Target, a bacterial PilZ domain-containing protein: MAGKEITVTFYRQNHVRDNWKVDLQGGESQRFFGTLAEDLSRSGVILKQAVNDGFTIDINSYSDLLNAVRISSPTDGFANVCVGHVIGQSPNLNLLDDIRRAVTRIAFAPETVPPEDHNRKVCHNCGCGC

Starting design, a 63-residue minibinder: MEEIIRELEKSGKPPELTYIAARLYKKKIRLEKLAPGHSELFEIAIEFIDEYIKKLIREIRAA

The two are predicted to dock like this:
């Protein structure tokens, strides 16, 4: 029986630089999410993906890219937190790796995620709380 | 790290933060025992727990 459900939501993105682009429909990305979902399922965590087409985020920095990917975990009280809030700095500027780290933190150590007013960075989404 | 948490517990400093640090340390040890032979996800979680415990220790010492 599943213990919690985590959803990764992608907002539409403008002007993503080539060295940051991830083809979400490509085989690498789909294998990545399949492997991540399989790994999480072994611990009772269901991983879902979603797309939000109602808002587009201009990507002028890697931080904007992390802000365009959101995570929810209702069990843990996360409605729409951005990846950047969850991980802080990106070790390698690799979006898929950053998503793995964020989802993993929420899945296994949600109590360690900073509160929305901890070392606040500007968040561009009213549901994030960053 | 275990000895630092034990001394902070004995000191009577912010007991809520010290309790949280001790509970997270126990979670860290459990995940460390499970990590060999499992996916790298537990190691990622351990990194975040470690950094959070270090932060708590600094906060407790500053109180």
């Amino acid at each position: 029986m599943a213990g919690k459900e985590i959803t990764v939501t992608f907002y539409r993105q403008n002007h993503v630089r080539d060295n940051w682009k991830v083809d979400l429909q490509g085989g690498e990305s789909q294998r990545f999410f399949g492997t991540l979902a399989e790994d999480l399922s072994r611990s009772g965590v269901i991983l879902k993906q979603a797309v939000n087409d109602g808002f587009t985020i201009d990507i002028n920095s890697y931080s904007d890219l992390l802000n365009a990917v959101r995570i929810s975990s209702p069990t843990d009280g996360f409605a729409n937190v951005c990846v950047g809030h969850v991980i802080g700095q990106s070790p390698n500027l690799n979006l898929l790796d950053d998503i793995r780290r964020a989802v993993t933190r929420i899945a296994f150590a949600p109590e360690t995620v900073p509160p929305e007013d901890h070392n606040r960075k500007v968040c561009h989404n009213c549901g994030c709380g960053c | 790290m275990e000895e630092i948490i034990r001394e902070l517990e004995k000191s009577g400093k912010p007991p809520e933060l010290t309790y949280i640090a001790a509970r997270l340390y126990k979670k860290k040890i459990r995940l460390e025992k499970l990590a060999p032979g499992h996916s790298e996800l537990f190691e990622i979680a351990i990194e975040f727990i470690d950094e959070y415990i270090k932060k708590l220790i600094r906060e407790i010492r500053a109180a």

The site is a largely helical surface of the target. From the binder's third helix, L41 rests among target L36, D39, L40, R100 and F108, while I44 and F48 lie along the target helix bearing R101, T104 and R105. From the binder's second helix, L24 and K27 meet the target stretch from F108 to T112. All structures and outcomes here are computed, with each verdict coming from a prediction of the interface and none from an experiment. Mutations are always in the binder, and each mutant is compared with the baseline, the best design up to that point.

E3→R + I20→F + L31→Y is computed to be favorable and becomes the baseline. On the second helix, neither I20 nor L31 has a steady contact with the target. F20 now reaches target E111, and Y31 lies against target F108 and hydrogen-bonds to its backbone, although binder A45 loses its contact with that residue. R3, like the glutamate before it, makes no lasting contact. The added reach of the aromatic rings is a plausible source of the gain, but no mutation is tested alone.

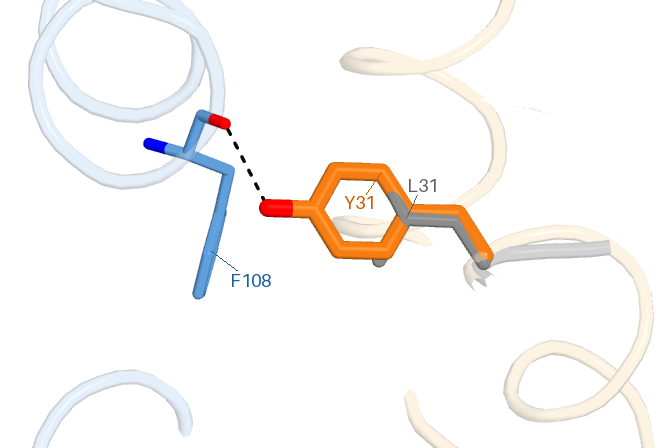
L31→Y beside target F108, with the old side chain in gray, the new one in orange and the target's residues in blue. These views use one predicted model apiece and draw its polar contacts as dashes; the text follows the consensus of the predictions, so the two can differ.

F42→Y makes little difference to the prediction, and the baseline stays. The ring keeps its contact with target F108, the new hydroxyl hydrogen-bonds to target S43, and binder A45 touches F108 again. A hydrogen bond can be worth little when its partners must give up water to form it.

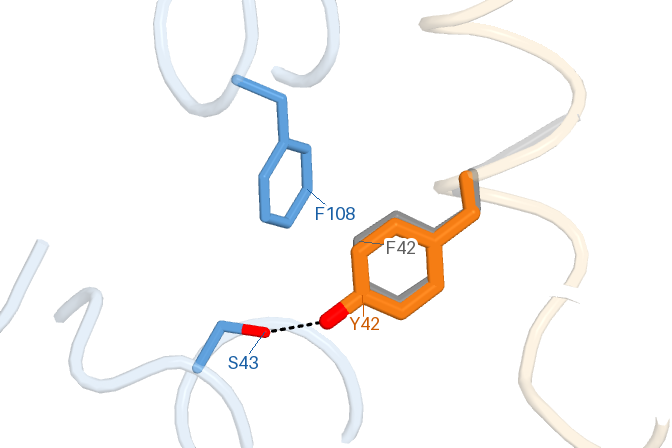
F42→Y with target S43 and F108.

The calculation is indifferent to E32→Q, which is not kept. Neither side chain at this second-helix position engages the target steadily, so removing the charge has no evident partner to affect.

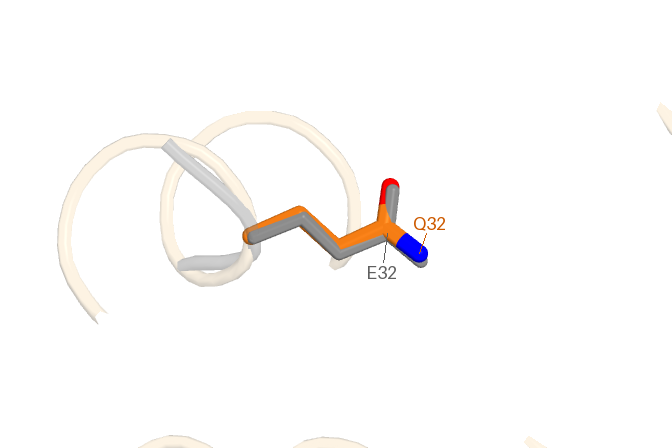
E32→Q, with no target residue near enough to draw.

L41→Y + E47→K + F48→P is strongly disfavored by the calculation, which can no longer place the binder with confidence. Tyrosine adds bulk and a hydroxyl where leucine fits among target L36, L40 and F108. Lysine puts a positive charge where E47 pairs with target R101. Proline removes the ring lying against target I87, R101 and R105, and probably distorts the third helix. Any of these could be responsible.

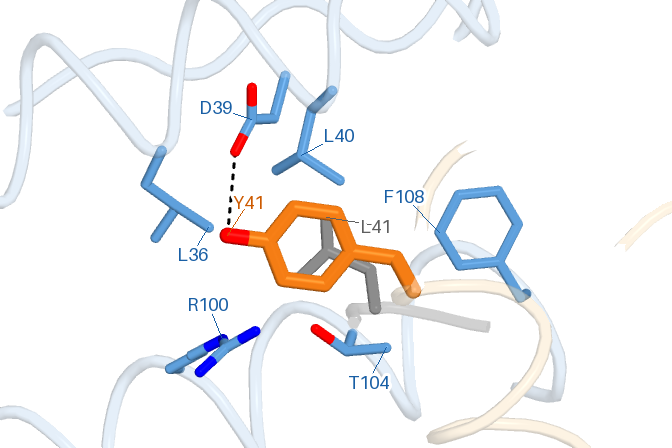
L41→Y amid target L36, D39, L40, R100, T104 and F108.

K27→E + S39→F + I44→A is a poorer predicted binder. K27 forms a salt bridge with target E111 and a hydrogen bond to the F108 backbone; E27 loses both and sets like charges close together, while binder R23 takes up the pairing with E111. In the binder's loop, F39 gives up serine's contact with target D39. A44 keeps target R101 but no longer reaches R100 or T104, and binder L41 slips away from target L36 and R100. The loss may be shared among all these changes.

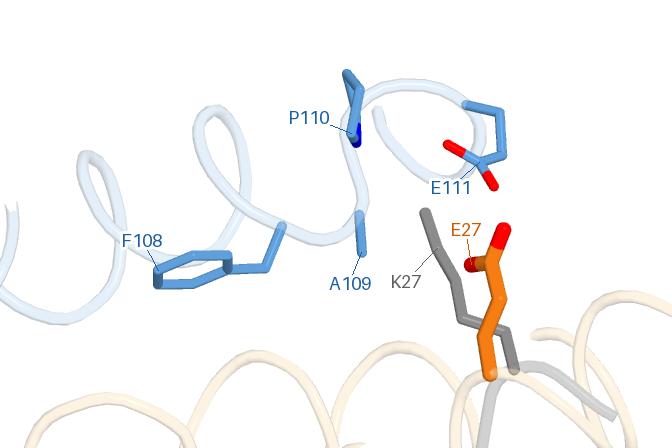
K27→E near target F108, A109, P110 and E111.

Y31→S + L41→Y + I44→L is computed to be very unfavorable, and no reliable pose emerges. Serine is probably too short to reach target F108 as Y31 does, and leucine changes the branching of the side chain that fits against target R100, R101 and T104. Both mutants with tyrosine at binder position 41 lose a dependable pose, which casts suspicion on it without isolating it.

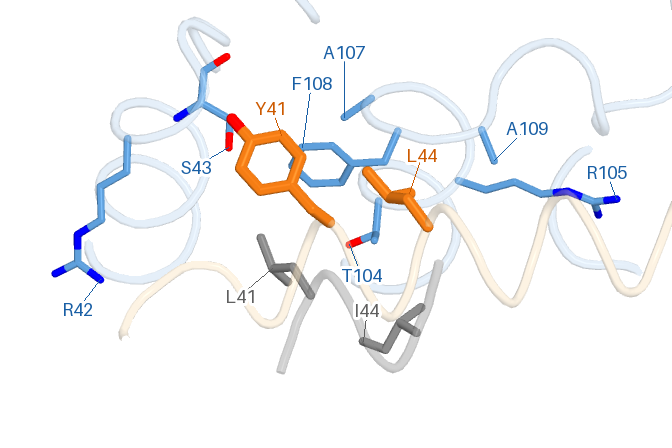
L41→Y and I44→L laid onto the baseline's pose, with target residues including R42, S43, T104, R105 and F108.

With S39→N, predicted binding is essentially unchanged, and the baseline stays. Asparagine touches target D39 much as serine does, so this loop position appears to accept either small polar residue.

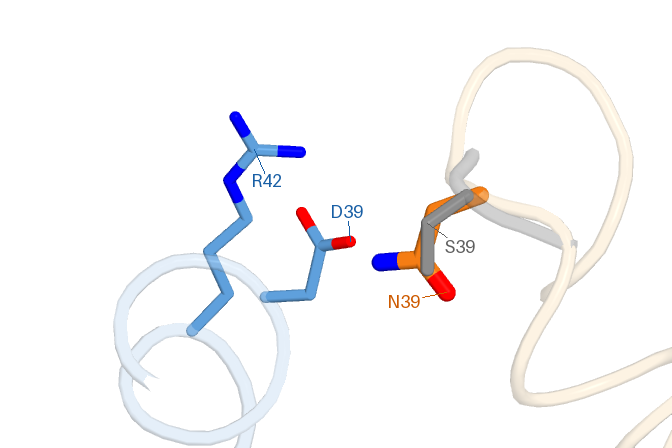
S39→N next to target D39 and R42.

L24→H + I44→Y + I49→Y is a far poorer predicted binder, with no trustworthy placement on the target. In the baseline, L24 meets target E111 and T112, I44 lies against R100, R101 and T104, and I49 touches A109. Each aliphatic side chain gives way to a more polar ring. Crowding is a reasonable guess, but without a pose it cannot be located.

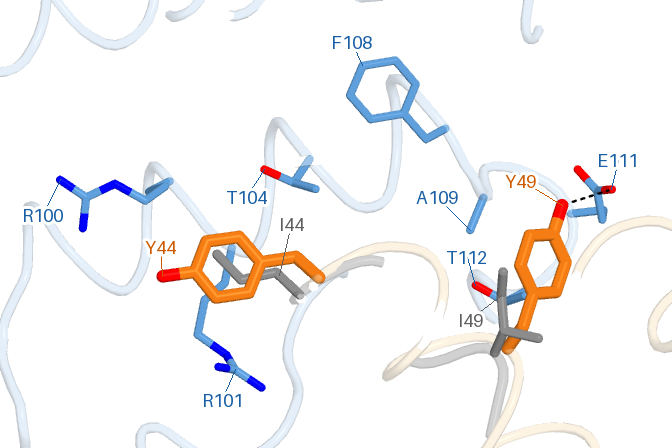
I44→Y and I49→Y with target R100, R101, T104, F108, A109, E111 and T112.

The calculation strongly disfavors L24→E + K27→R + F42→Y and leaves its pose uncertain. F42→Y is neutral alone, which points toward the second helix. Glutamate replaces a nonpolar contact with a negative charge beside target E111. Arginine keeps lysine's charge but may not reproduce its fit between E111 and the F108 backbone. Repulsion at position 24 is the simpler explanation, though it is unproven.

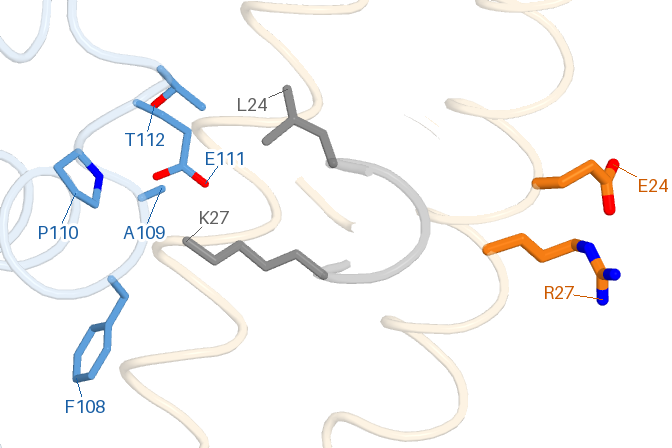
K27→R and L24→E laid onto the baseline's pose, near target F108 through T112.

On its own, L24→F is computed to be unfavorable. Phenylalanine still touches target E111 but loses T112, and binder F20, a helical turn away, loses its own contact with E111. Both side chains are hydrophobic, so shape is the likely issue: leucine seems to fit this spot while leaving room for F20.

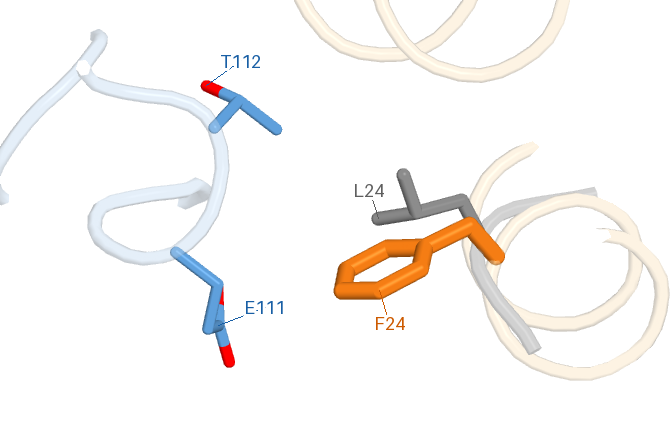
L24→F beside target E111 and T112.

F20→A + L41→F + I44→V gives a poorer predicted binder. Alanine no longer reaches target E111. F41 keeps target L36, D39, L40 and F108 but trades R100 for T104, and the shorter V44 touches only T104. Neither position now covers the long side chains of target R100 and R101, which may matter as much as losing the ring at position 20.

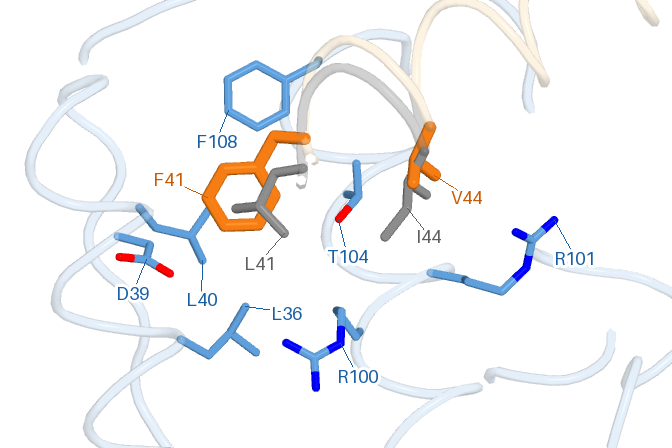
L41→F and I44→V among target L36, D39, L40, R100, R101, T104 and F108.

S39→N + F42→Y + E43→L is favored by the calculation and becomes the new baseline. N39 goes from simply touching target D39 to hydrogen-bonding with its backbone and with target S43. Y42 also bonds to S43 while staying against F108, and binder H38 gains backbone-mediated hydrogen bonds with target R42. Binder position 43 has no steady contact before or after. Since S39→N and F42→Y are each neutral alone, the gain may come from their cooperation, from an indirect effect of L43 on the helix and adjoining loop, or from both.

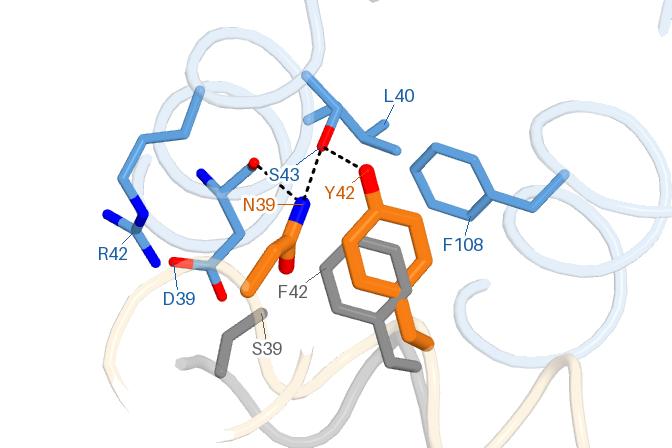
S39→N and F42→Y with target D39, L40, R42, S43 and F108.

F20→Y + L41→F + E47→K is computed to be strongly unfavorable. Y20 stays against target E111 and adds a hydrogen bond to its backbone, and binder K27 gains close contact with E111 too. However, F41 again trades target R100 for T104, K47 loses the salt bridge to target R101, and binder H38 lets go of target R42. The gains near E111 appear too small to offset the losses along the third helix and the loop before it.

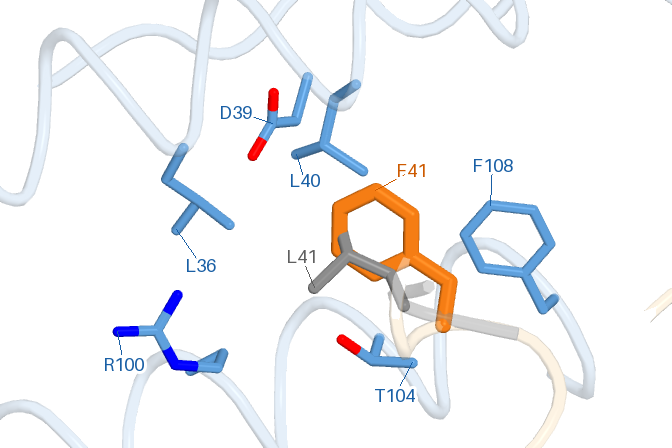
L41→F surrounded by target L36, D39, L40, R100, T104 and F108.

Predicted binding falls sharply with F20→I + I44→A + E47→S. Isoleucine, the starting residue at position 20, again fails to reach target E111. A44 only grazes target T104, and S47 cannot replace the salt bridge to R101. Binder F48 also loses target I87, and H38 loses part of its hold on target R42, although A45 regains F108. Trimming neighboring side chains probably leaves the third helix poorly supported.

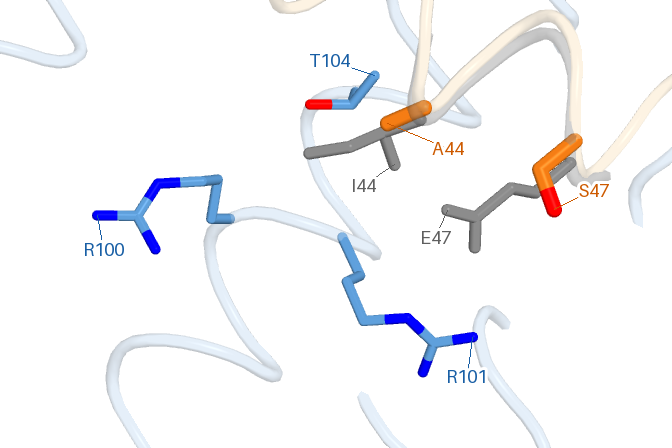
I44→A and E47→S facing target R100, R101 and T104.

E16→H comes out about even in the calculation and is not carried forward. This position, early in the second helix, has no persistent target contact with either residue.

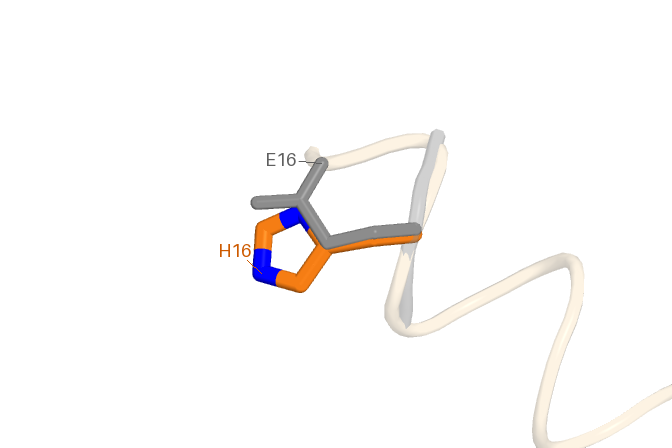
E16→H, with no target residue within drawing range.

P14→L is a better predicted binder and takes over as the baseline. Neither residue at this loop position contacts the target steadily, and the only change at the interface is that binder H38 lies less closely against target R42, while keeping its hydrogen bonds. The contacts do not explain the gain. Replacing a rigid proline might let the binder's helices settle differently.

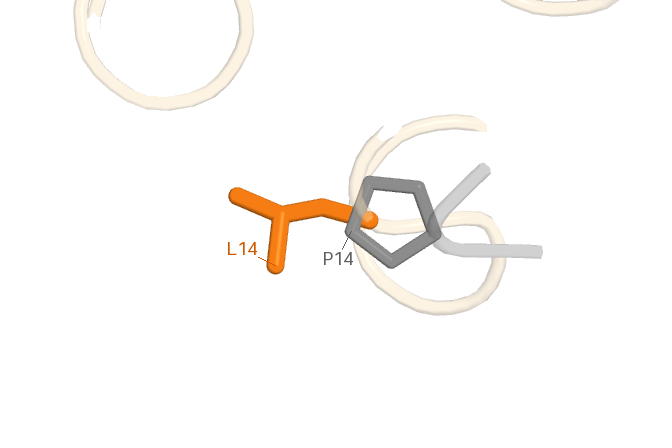
P14→L, with no target residue close enough to appear.

A45→E alone is strongly disfavored by the calculation. Alanine just brushes target T104 and F108; glutamate presses against F108, and the binder shifts. L24 loses target E111 and T112, and K27 loses its hydrogen bond to the F108 backbone. Binder R23 finds target F108 and E111, and binder E40 pairs with target R100, but these do not compensate. The space seems too tight or too nonpolar for a longer, charged side chain.

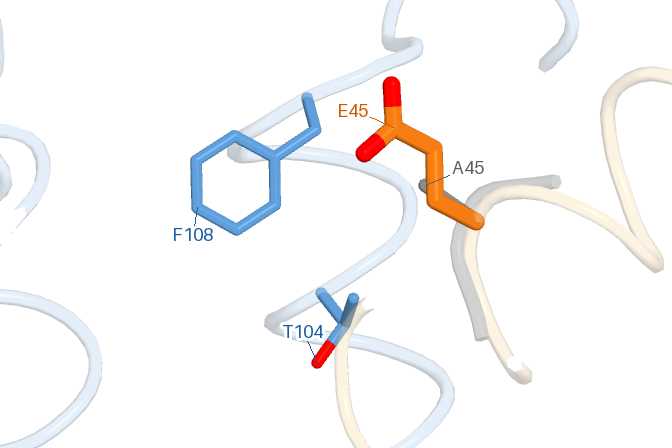
A45→E next to target T104 and F108.

L24→N + K27→N + Y42→R is a much poorer predicted binder, and its pose moves. None of the new side chains holds a steady contact. Gone are the fit of L24 against target E111 and T112, the bonds from K27 to E111 and the F108 backbone, and the contacts of Y42 with S43 and F108. Binder Y31 also leaves F108, and N39 loses its bond to the target D39 backbone. The residues around F108 appear to depend on one another.

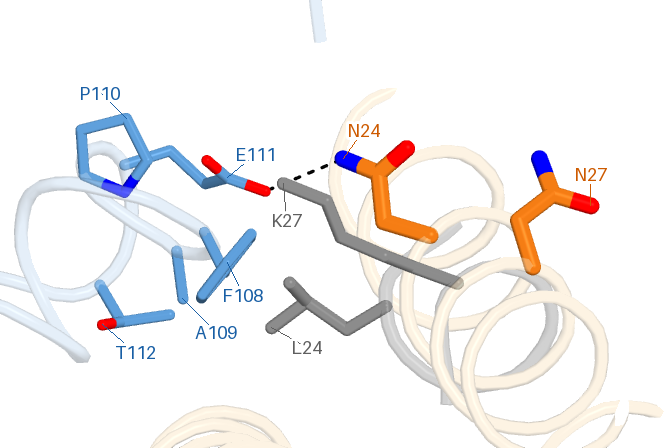
K27→N and L24→N near target F108 through T112.

K27→R + Y42→P + D50→V is computed to be highly unfavorable. R27 keeps the bonds to target E111 and the F108 backbone and lies against F108 and P110, but it approaches the like charge of target K4. P42 touches target T104 and F108, yet cannot bond to S43 and may strain the helix. Position 50 stays out of contact. Binder F20 and R23 gain contacts with target T112 and E111 respectively, while L24 loses both and Y31 loses its backbone bond to F108. The blame cannot be assigned to one mutation.

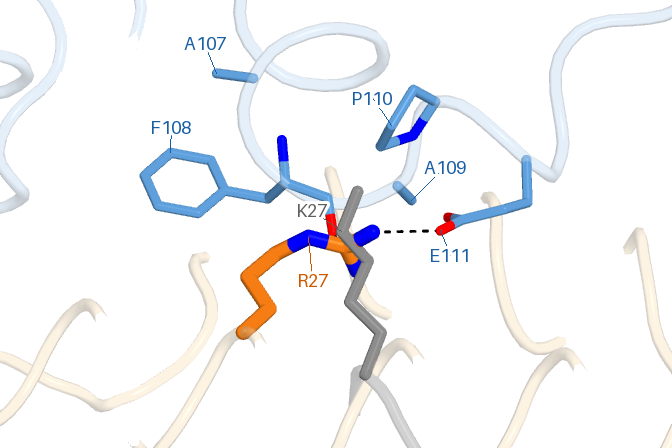
K27→R with target A107 through E111, the old binder laid onto the new pose.

The best design overall carries E3→R + P14→L + I20→F + L31→Y + S39→N + F42→Y + E43→L. It is a far better predicted binder than the start, and its interface is modelled with confidence.

Final sequence: MERIIRELEKSGKLPELTYFAARLYKKKIRYEKLAPGHNELYLIAIEFIDEYIKKLIREIRAA

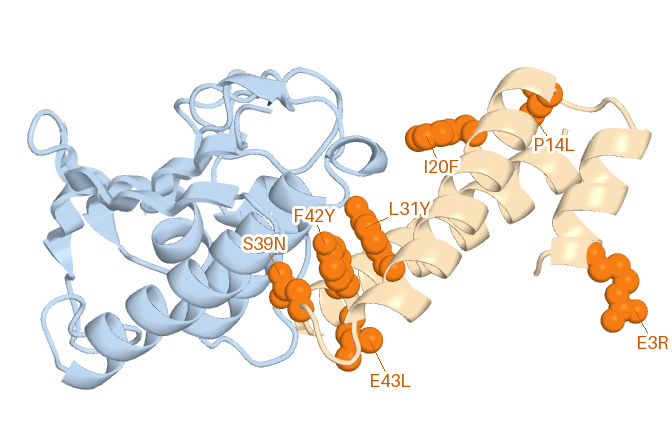
The final complex, with the target in pale blue, the binder in pale orange and side chains that differ from the start as orange spheres.

The predictions favor a binder that encloses target F108, with tyrosines at positions 31 and 42, L41 alongside, and a small alanine at 45. Along the third helix they favor closely fitting hydrophobic residues: leucine at 41 against target L36 and L40, isoleucine at 44 across R100, R101 and T104, and phenylalanine at 48 against I87 and R105, with E47 pairing with target R101. Around target E111 and T112 they favor an aromatic ring at 20, leucine at 24 and lysine at 27, with binder I49 and Y52 covering target A109 and T112. At the other end, binder H38, N39 and Y42 supply hydrogen bonds to target D39, R42 and S43. Leucine at binder position 14 helps for reasons the contacts do not reveal.

The clearest things to avoid are phenylalanine at 24 and glutamate at 45, each computed to be unfavorable alone. On the weaker evidence of combined mutants, the predictions also disfavor acidic residues facing target E111, aromatic rings at 41, smaller or differently shaped residues at 44, loss of the acid at 47, and proline within the third helix.